# Substitutions in a minibinder against a helix-hairpin-helix domain-containing protein

The target is a helix-hairpin-helix domain-containing protein from a Gemmatimonadota bacterium.

Target sequence: MQRIISVAVLTICLYGSNAQGQVGKNETVLNPNRAGVEQLLALAQLDSALAEGIIKRRPFIGMEAFDAYLDSTLADSVQAELYVNLFLPINLNTASDAKMKLVPGVGKRMAHEFEEYRPYKSMAQWRREIGKYVDDDELARMERYVFLENRP

Starting binder sequence: SLLAQLERLRPAFPPDNFRQLARFFRRFRRHRRRHGGRGLEEFKEEFMEMYNSFPAEFREVLEYFKDELFRE

This is the structural model for those sequences.
């Protein structure tokens, strides 16, 4: 019980939220182009050689480029686990089917649903349409990995 | 070097965007050699104009270059 309470308090602090705690923020997911070596080494899927390799290969243009870099090094299941905490968000309106499936927990069925309601005009629209298929926690989780293009 | 990193990315950029960024890097490097860290305001403004005009998919990599170019 105490450890569960401690995790909840830490989660609330990390998101910096008051009542909503679940608003997805890219700040809680490490960026392959910006994360420091210490942050990378905190991830169980990376050893020092791979973390140094990521840093030397920077920058990556988008999640597909990062995934392709790792293909020769990590098994697909290990990559999927890594991407929970190390990811470049994908564009909801333009991402390919392959790119959408890189989102942790998004398979063929969910990728189809993401595409079905395009074009999205707002994140509220995306939450409304996709929220028909998943609960609020899963929706908030997926939101960490996506964005909409904001033109000036 | 940043120029080498940028050259590796050439195939992924729209040609006009790449040429604009490559020209910026060369001008910036020349300016830094001559003036050090002084007189960077126009370069920062120009970089932000590119940042806002490039396709959104390049924003993360442009943030990377911004941090590397204007470090300290």
């Amino acid at each position: 019980m105490q450890r569960i309470i401690s995790v909840a308090v830490l989660t609330i602090c990390l998101y910096g939220s008051n009542a909503q705690g679940q608003v997805g923020k890219n700040e809680t997911v490490l960026n392959p182009n910006r994360a420091g070596v210490e942050q990378l080494l905190a991830l169980a899927q990376l050893d020092s050689a791979l973390a140094e390799g990521i840093i030397k290969r920077r920058p990556f243009i988008g999640m597909e480029a990062f995934d392709a870099y790792l293909d020769s090094t990590l098994a697909d299941s290990v990559q999927a686990e890594l991407y929970v905490n190390l990811f470049l968000p994908i564009n909801l309106n333009t991402a390919s089917d392959a790119k959408m499936k890189l989102v942790p927990g998004v398979g063929k069925r969910m990728a189809h649903e993401f595409e079905e309601y395009r074009p999205y005009k707002s994140m509220a629209q995306w939450r409304r349409e996709i929220g028909k298929y998943v609960d609020d926690d899963e929706l908030a989780r997926m939101e960490r990995y996506v964005f909409l293009e904001n033109r000036p | 070097s940043l120029l080498a990193q940028l050259e590796r990315l050439r195939p992924a950029f729209p040609p006009d965007n790449f040429r604009q960024l490559a020209r910026f890097f060369r001008r910036f490097r020349r300016h830094r050699r001559r003036h050090g860290g002084r007189g960077l305001e126009e370069f920062k403004e120009e970089f932000m104009e590119m940042y806002n005009s490039f396709p959104a998919e390049f924003r993360e990599v442009l943030e990377y270059f911004k941090d590397e170019l204007f470090r300290e």

All structures and binding effects here are computed, and none is measured.

## 1. Phe58→Gly and Phe65→Tyr

In the starting binder, the first baseline, Phe58 rests against target Ile61 and Phe65 against target Pro59. The predicted effect of these substitutions is much weaker binding, so neither is kept. The variant cannot be placed reliably on the target. Glycine removes a hydrophobic side chain and may loosen the fourth helix, while tyrosine brings a hydroxyl to a nonpolar contact.

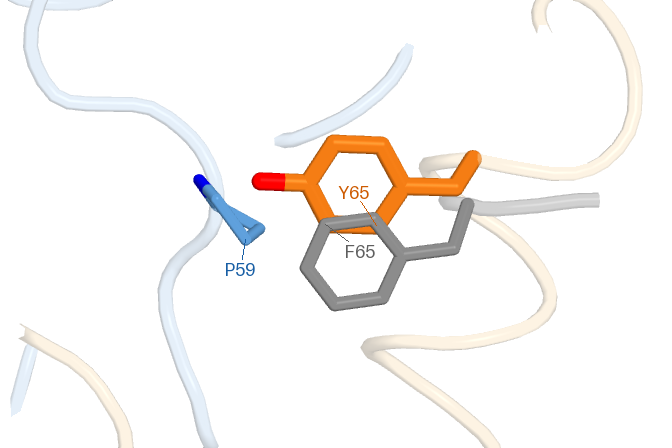
Phe65→Tyr near target Pro59, overlaid on the baseline pose, with the old side chain gray, the new one orange and target residues blue. Throughout, dashed lines are the polar contacts of just the one model drawn; the description keeps to bonds found in a majority of the models.

## 2. Arg8→Val and Phe65→Asn

Binder Arg8 lies along target Arg57 and hydrogen-bonds to its backbone, despite their like charges. Phe65 touches target Pro59. With both replaced, the binder is predicted to bind far less tightly, and the baseline stands. No dependable pose emerges. Valine cannot supply that hydrogen bond, and asparagine is probably a poor partner for proline.

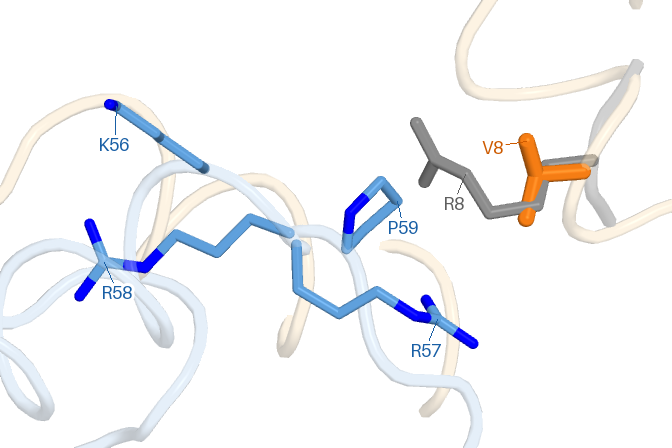
Arg8→Val, overlaid on the baseline pose near target Arg57 and Arg58.

## 3. Leu9→Tyr and Val61→Leu

Binder Leu9 and Val61 both contact target Pro59 and Ile61. Computed against the baseline, the outcome is strongly negative for binding, and the variant is dropped. Its position on the target is uncertain. Enlarging two side chains over the same patch may crowd it.

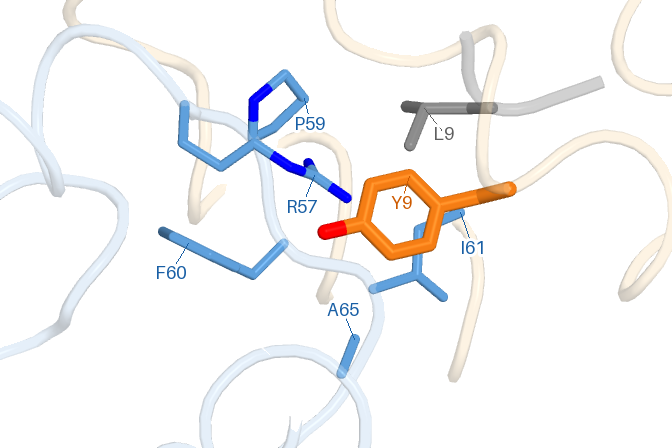
Leu9→Tyr, overlaid on the baseline pose near target Pro59 and Ile61.

## 4. Glu57→Arg and Val61→Gln

Binder Glu57 sits near the like-charged target Glu149, and Val61 meets target Pro59 and Ile61. The expected effect is that binding gets much weaker, so the baseline holds. The modelled complex is unreliable. Arginine might relieve the repulsion, but its bulk, or a polar glutamine on the hydrophobic patch, could cost more.

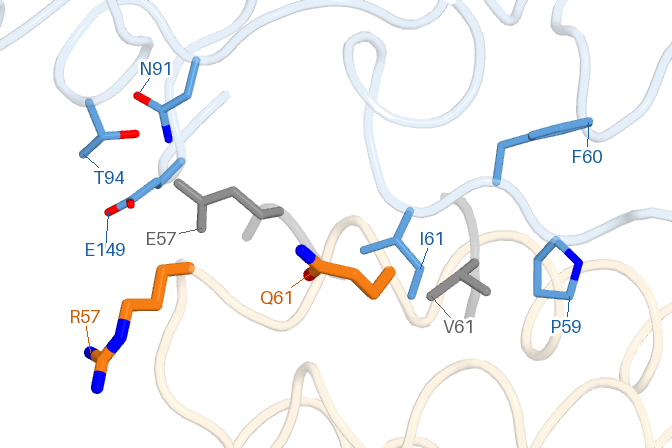
Val61→Gln and Glu57→Arg, with target Pro59, Ile61, Asn91, Thr94 and Glu149.

## 5. Leu9→Met and Ala56→His

Binder Leu9 touches target Pro59 and Ile61, while Ala56 fits against target Phe147 and Glu149. With these substitutions, the binder is expected to bind less tightly, and both are discarded. Met9 retains both contacts, but His56 keeps only Glu149. The site may suit a small residue, though the flexible methionine could also contribute.

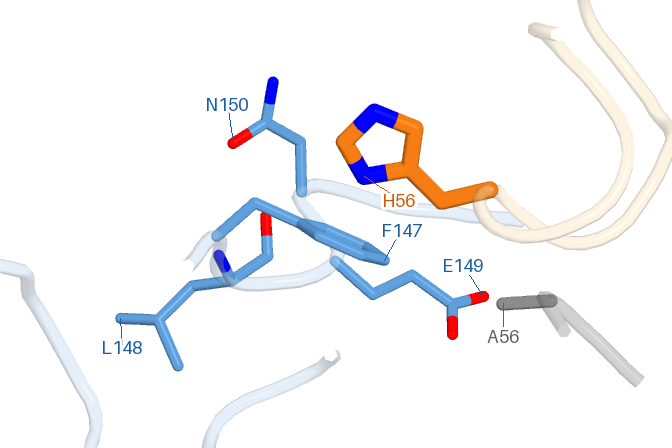
Ala56→His, with target Phe147 and Glu149.

## 6. Gln5→Glu and Ala56→Trp

Binder Gln5 hydrogen-bonds to the backbone of target Arg58 and touches target Pro59. Ala56 adjoins target Phe147 and Glu149. The computed outcome is negative for binding, leaving the baseline in place. The pose is too uncertain to assign contacts. Glutamate lacks glutamine's hydrogen-bond donor, and tryptophan may be too large for position 56.

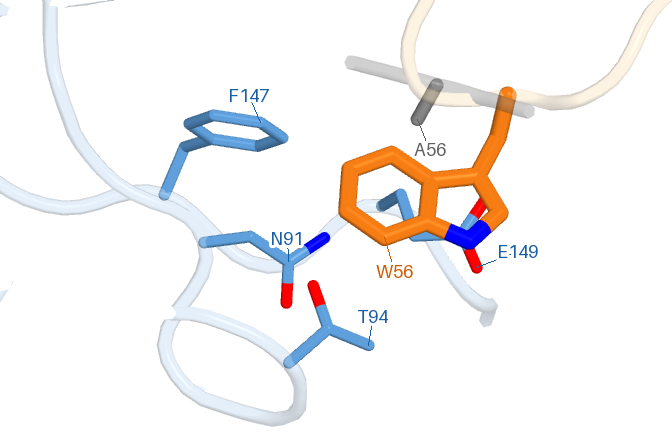
Ala56→Trp, with target Asn91, Thr94, Phe147 and Glu149.

## 7. Leu9→Phe and Asn52→Arg

Binder Leu9 lies on target Pro59 and Ile61, whereas Asn52 has no lasting target contact. The predicted effect is much weaker binding, and neither substitution is kept. No convincing complex forms in the model. As in variant 3, a ring at position 9 may fit poorly, although neither variant isolates it.

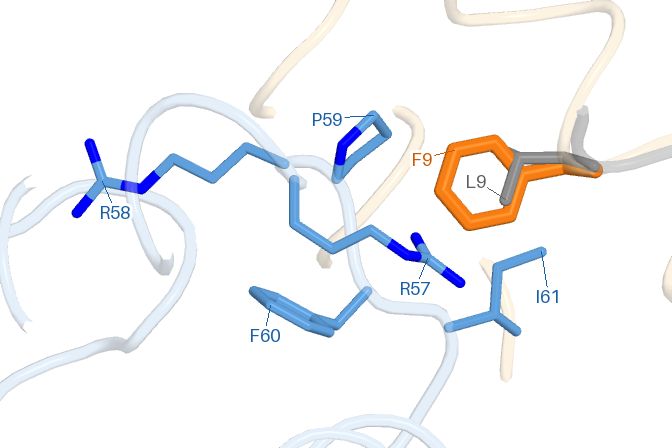
Leu9→Phe, overlaid on the baseline pose near target Pro59 and Ile61.

## 8. Arg8→Lys and Phe65→Met

Binder Arg8 bonds to the backbone of target Arg57, and Phe65 covers target Pro59. With this pair, the binder is predicted to bind far less tightly, so the baseline stays. The variant finds no clear placement. Charge and hydrophobicity are preserved, suggesting that the shape of the guanidinium group, the aromatic ring or both matters.

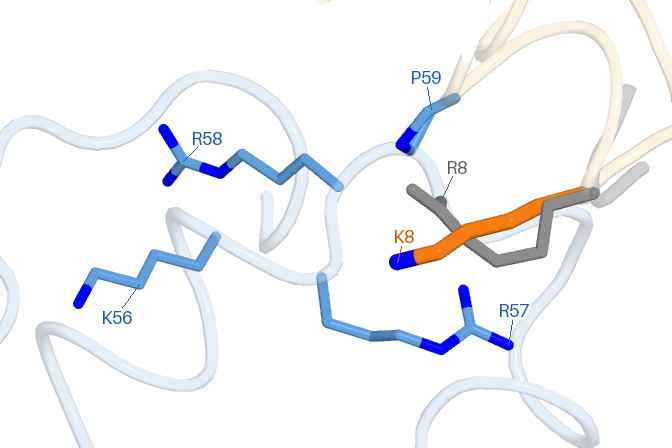
Arg8→Lys, overlaid on the baseline pose near target Arg57 and Arg58.

## 9. Phe58→Trp and Tyr64→Ile

Binder Phe58 contacts target Ile61, while Tyr64 spans target Asn33, Arg58 and Pro59. Against the baseline, the computed outcome is strongly negative for binding, and the pair is dropped. The binding geometry is unresolved. Tryptophan may overfill its site, and isoleucine probably cannot cover the surface that tyrosine does.

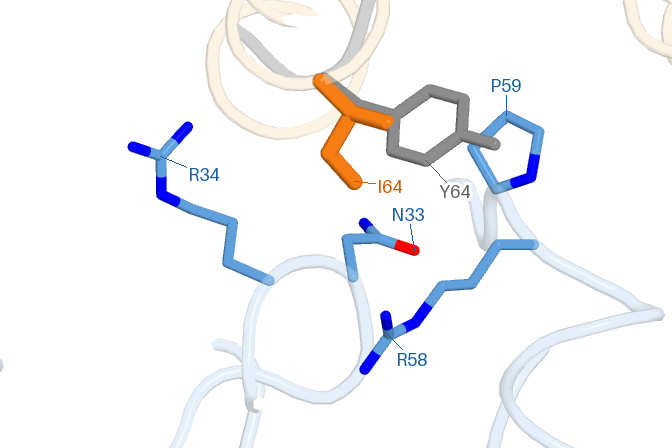
Tyr64→Ile, overlaid on the baseline pose near target Asn33, Arg58 and Pro59.

## 10. Phe25→Leu and Glu60→Asn

Binder Phe25 makes no steady target contact. Glu60 hydrogen-bonds to target Asn31 and touches target Leu88. The expected effect is that binding gets much stronger, and this variant becomes the baseline.

Asn60 keeps both contacts and adds a hydrogen bond to target Asn33, while binder Leu9 and Val61 ease away from target Pro59. A short, neutral amide can both donate and accept hydrogen bonds, which plausibly suits the target's asparagines. Leu25 remains off the interface but could help through the fold.

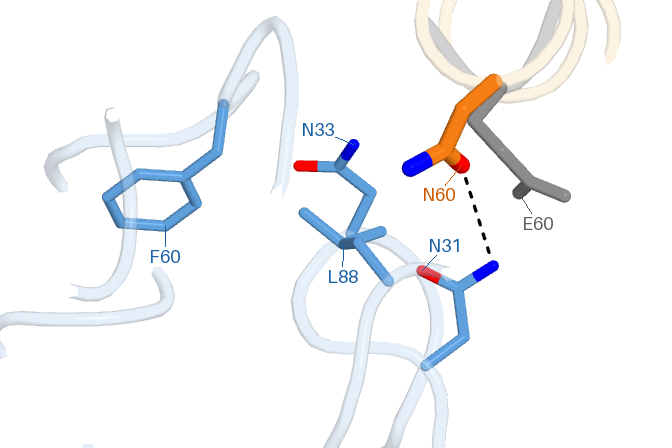
Glu60→Asn, with target Asn31, Asn33 and Leu88.

## 11. Asn60→Asp and Tyr64→Ala

Binder Asn60 bonds to target Asn31 and Asn33, and Tyr64 lies across target Asn33, Arg58 and Pro59. With these substitutions, the binder is expected to bind far less tightly, so both are rejected. Its placement becomes uncertain. Aspartate trades a donor for a charge and alanine removes a broad contact, either of which could be responsible.

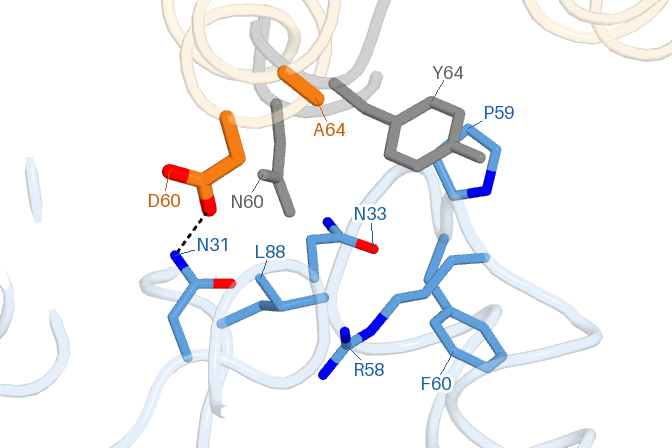
Asn60→Asp and Tyr64→Ala, with target Asn31, Asn33, Arg58, Pro59 and Leu88.

## 12. Gln5→Glu and Arg59→Phe

Binder Gln5 and Arg59 hydrogen-bond to the backbones of target Arg58 and Asn150, respectively. The computed outcome is negative for binding, and the baseline holds.

Both bonds disappear: Glu5 keeps only its contact with target Pro59, and Phe59 settles against target Phe147. Binder Tyr51 gains a contact with target Arg151, and Asn60 a bond to the backbone of target Pro89. However, binder Phe13 leaves target Ile61, and Glu57 loses a bond to target Thr94. The losses apparently outweigh the gains.

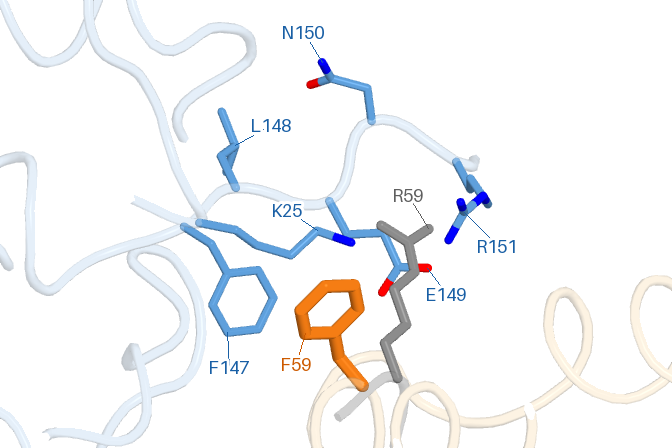
Arg59→Phe, with target Phe147, Asn150 and Arg151.

## 13. Met48→Glu and Asn60→Gln

Binder Met48 has no stable target contact, while Asn60 bonds to target Asn31 and Asn33. The modelled effect is weaker binding, so neither substitution is retained. Gln60 still touches target Leu88 but makes neither bond, and binder Phe13 loses target Ile61. The longer amide probably overshoots its partners, though Glu48, still off the interface, could act indirectly.

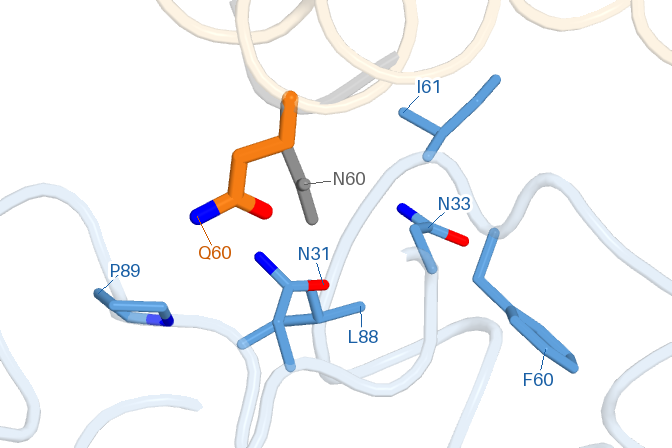
Asn60→Gln, with target Asn31, Asn33 and Leu88.

## 14. Leu9→Val and Arg59→Val

Binder Leu9 only grazes target Pro59, and Arg59 bonds to the backbone of target Asn150. With two valines, the binder is predicted to bind far less tightly, and the baseline stays.

Val9 brushes target Pro59 and Ile61, while Val59 trades the bond for contact with target Phe147. Binder Gln5 loses its backbone bond to target Arg58, and Arg8 switches from the backbone of target Arg57 to that of Lys56. Binder Ala12 and Phe54 reach target Ile61 and Arg151, respectively. Valine is unfavorable in helices and may shift the first helix out of register.

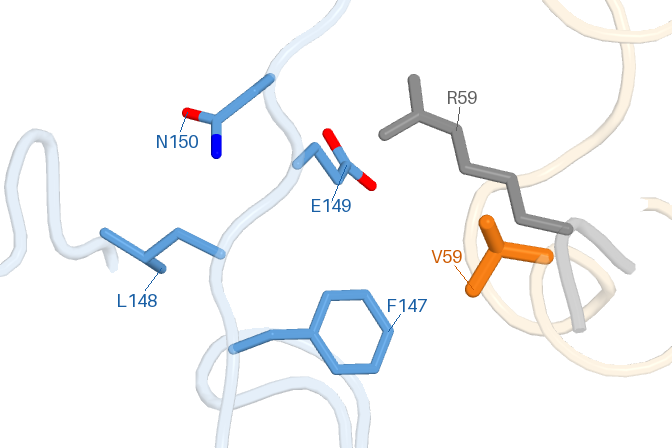
Arg59→Val, with target Phe147 and Asn150.

## 15. Gln5→Leu and Asp67→Glu

Binder Gln5 touches target Pro59 and bonds to the backbone of target Arg58. Asp67 forms a salt bridge with target Arg34. The computed outcome is negative for binding, and the variant is set aside.

Glu67 preserves the bridge, and Leu5 keeps Pro59 but cannot make the bond. Binder Ala12 gains target Ile61, and Val61 regains target Pro59 as Phe65 loses it. The missing bond or aromatic contact may explain the result.

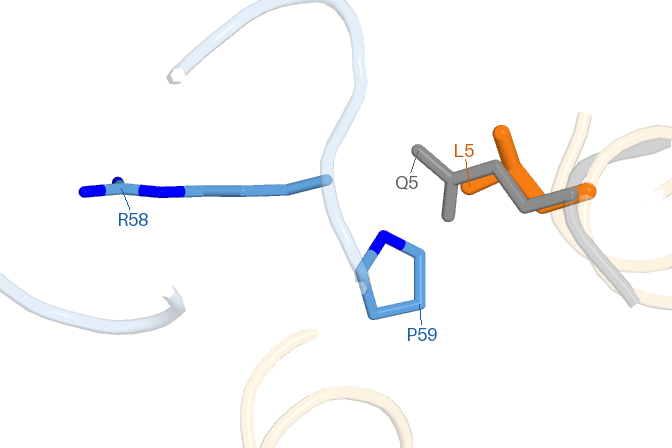
Gln5→Leu, with target Arg58 and Pro59.

## 16. Arg29→Glu and Glu57→Asp

Binder Arg29 has no persistent target contact, and Glu57 now hydrogen-bonds to target Asn91 and Thr94. The predicted effect is that binding gets stronger, making this variant the baseline.

Asp57 keeps both bonds and also nestles against Asn91, while binder Ala12 reaches target Ile61. The shorter acid may allow a closer fit. Glu29 stays off the interface, but could help by offsetting the charge of its arginine-rich helix.

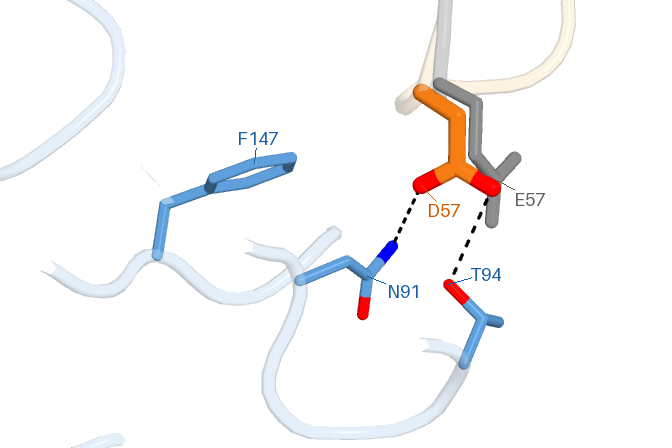
Glu57→Asp, with target Asn91, Thr94 and Phe147.

## 17. Gln5→Asn and Ser53→Lys

In this baseline, binder Gln5 touches target Pro59 without its earlier hydrogen bond, and Ser53 has no steady target contact. With these substitutions, the binder is predicted to bind about as tightly, so the baseline is retained. Asn5 keeps the contact, Lys53 adds none, and binder Leu9 returns to Pro59. A shorter amide seems sufficient here.

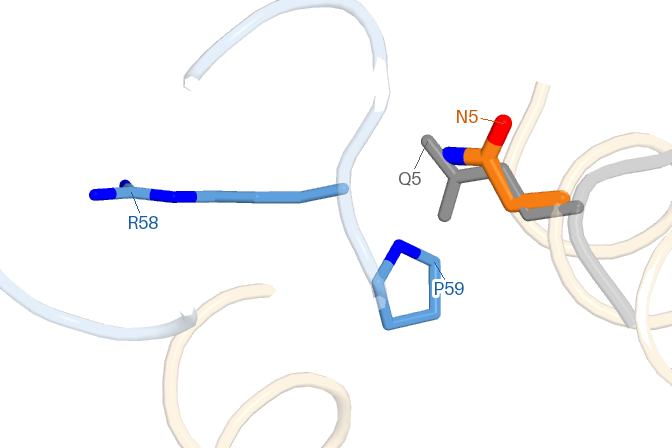
Gln5→Asn, with target Arg58 and Pro59.

## 18. Arg8→Asp and Asp57→Tyr

Binder Arg8 now bonds to the backbones of target Arg57 and Arg58, and Asp57 bonds to target Asn91 and Thr94. The computed outcome is strongly negative for binding, and the baseline stands. No trustworthy pose results. Aspartate complements the target arginines' charge but cannot donate to backbone carbonyls, and tyrosine may crowd a compact polar site.

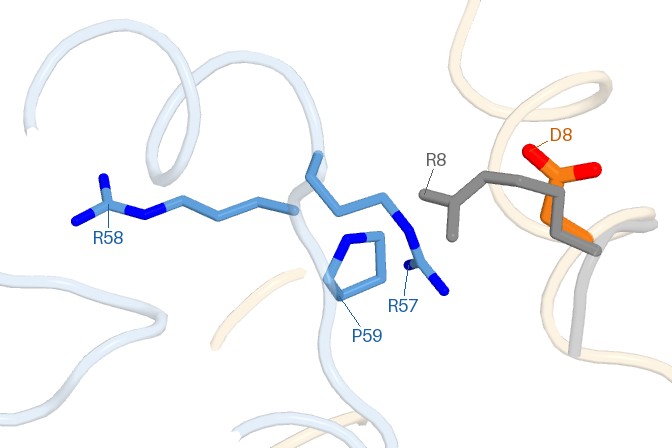
Arg8→Asp, overlaid on the baseline pose near target Arg57 and Arg58.

## 19. Arg8→Tyr and Ser53→Trp

Binder Arg8 lies along target Arg57, bonding to its backbone and that of Arg58, while Ser53 has no regular target partner. The expected effect is weaker binding, and neither substitution is kept.

Tyr8 touches and hydrogen-bonds to Arg57, but the backbone bonds are gone. Trp53 makes no steady contact, and binder Glu63 gains a salt bridge with target Arg34. Losing the backbone bonds plausibly costs more than removing the charge repulsion gains.

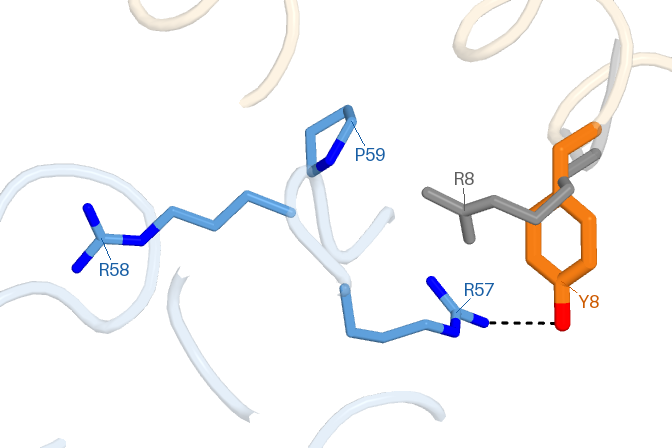
Arg8→Tyr, with target Arg57, Arg58 and Pro59.

## The best design and what the predictions favor

Variant 16 is the best overall, carrying Phe25→Leu, Arg29→Glu, Glu57→Asp and Glu60→Asn. Its interface is modelled with confidence, and it is predicted to bind much more tightly than the starting design.

Final binder sequence: SLLAQLERLRPAFPPDNFRQLARFLRRFERHRRRHGGRGLEEFKEEFMEMYNSFPADFRNVLEYFKDELFRE

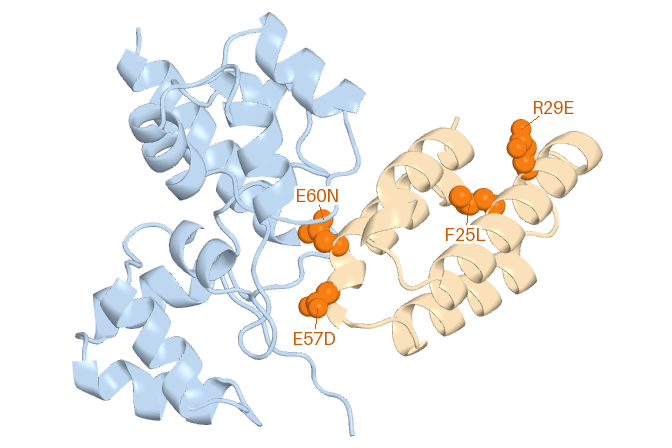
The final complex, with the target pale blue, the binder pale orange and side chains that differ from the start shown as orange spheres.

Because the substitutions come in pairs, preferences at single positions remain inferences. The predictions favor a close-fitting hydrophobic surface over the target's loop, with binder Leu9, Ala12, Phe13, Phe58 and Val61 around target Ile61, and the rings of Tyr64 and Phe65 on target Pro59. Binder position 5 also touches Pro59 and accepts either amide.

Around this patch, they favor specific polar groups on the binder: Arg8 for the backbone of target Arg57 and Arg58, a short acid at 57 for target Asn91 and Thr94, a short neutral amide at 60 beside target Asn33 and Leu88, and an acid at 67 for target Arg34.

The predictions argue against enlarging binder positions 9, 56 or 61, removing the rings at 58, 64 or 65, making position 59 hydrophobic, and replacing Arg8 merely because it sits near a like charge.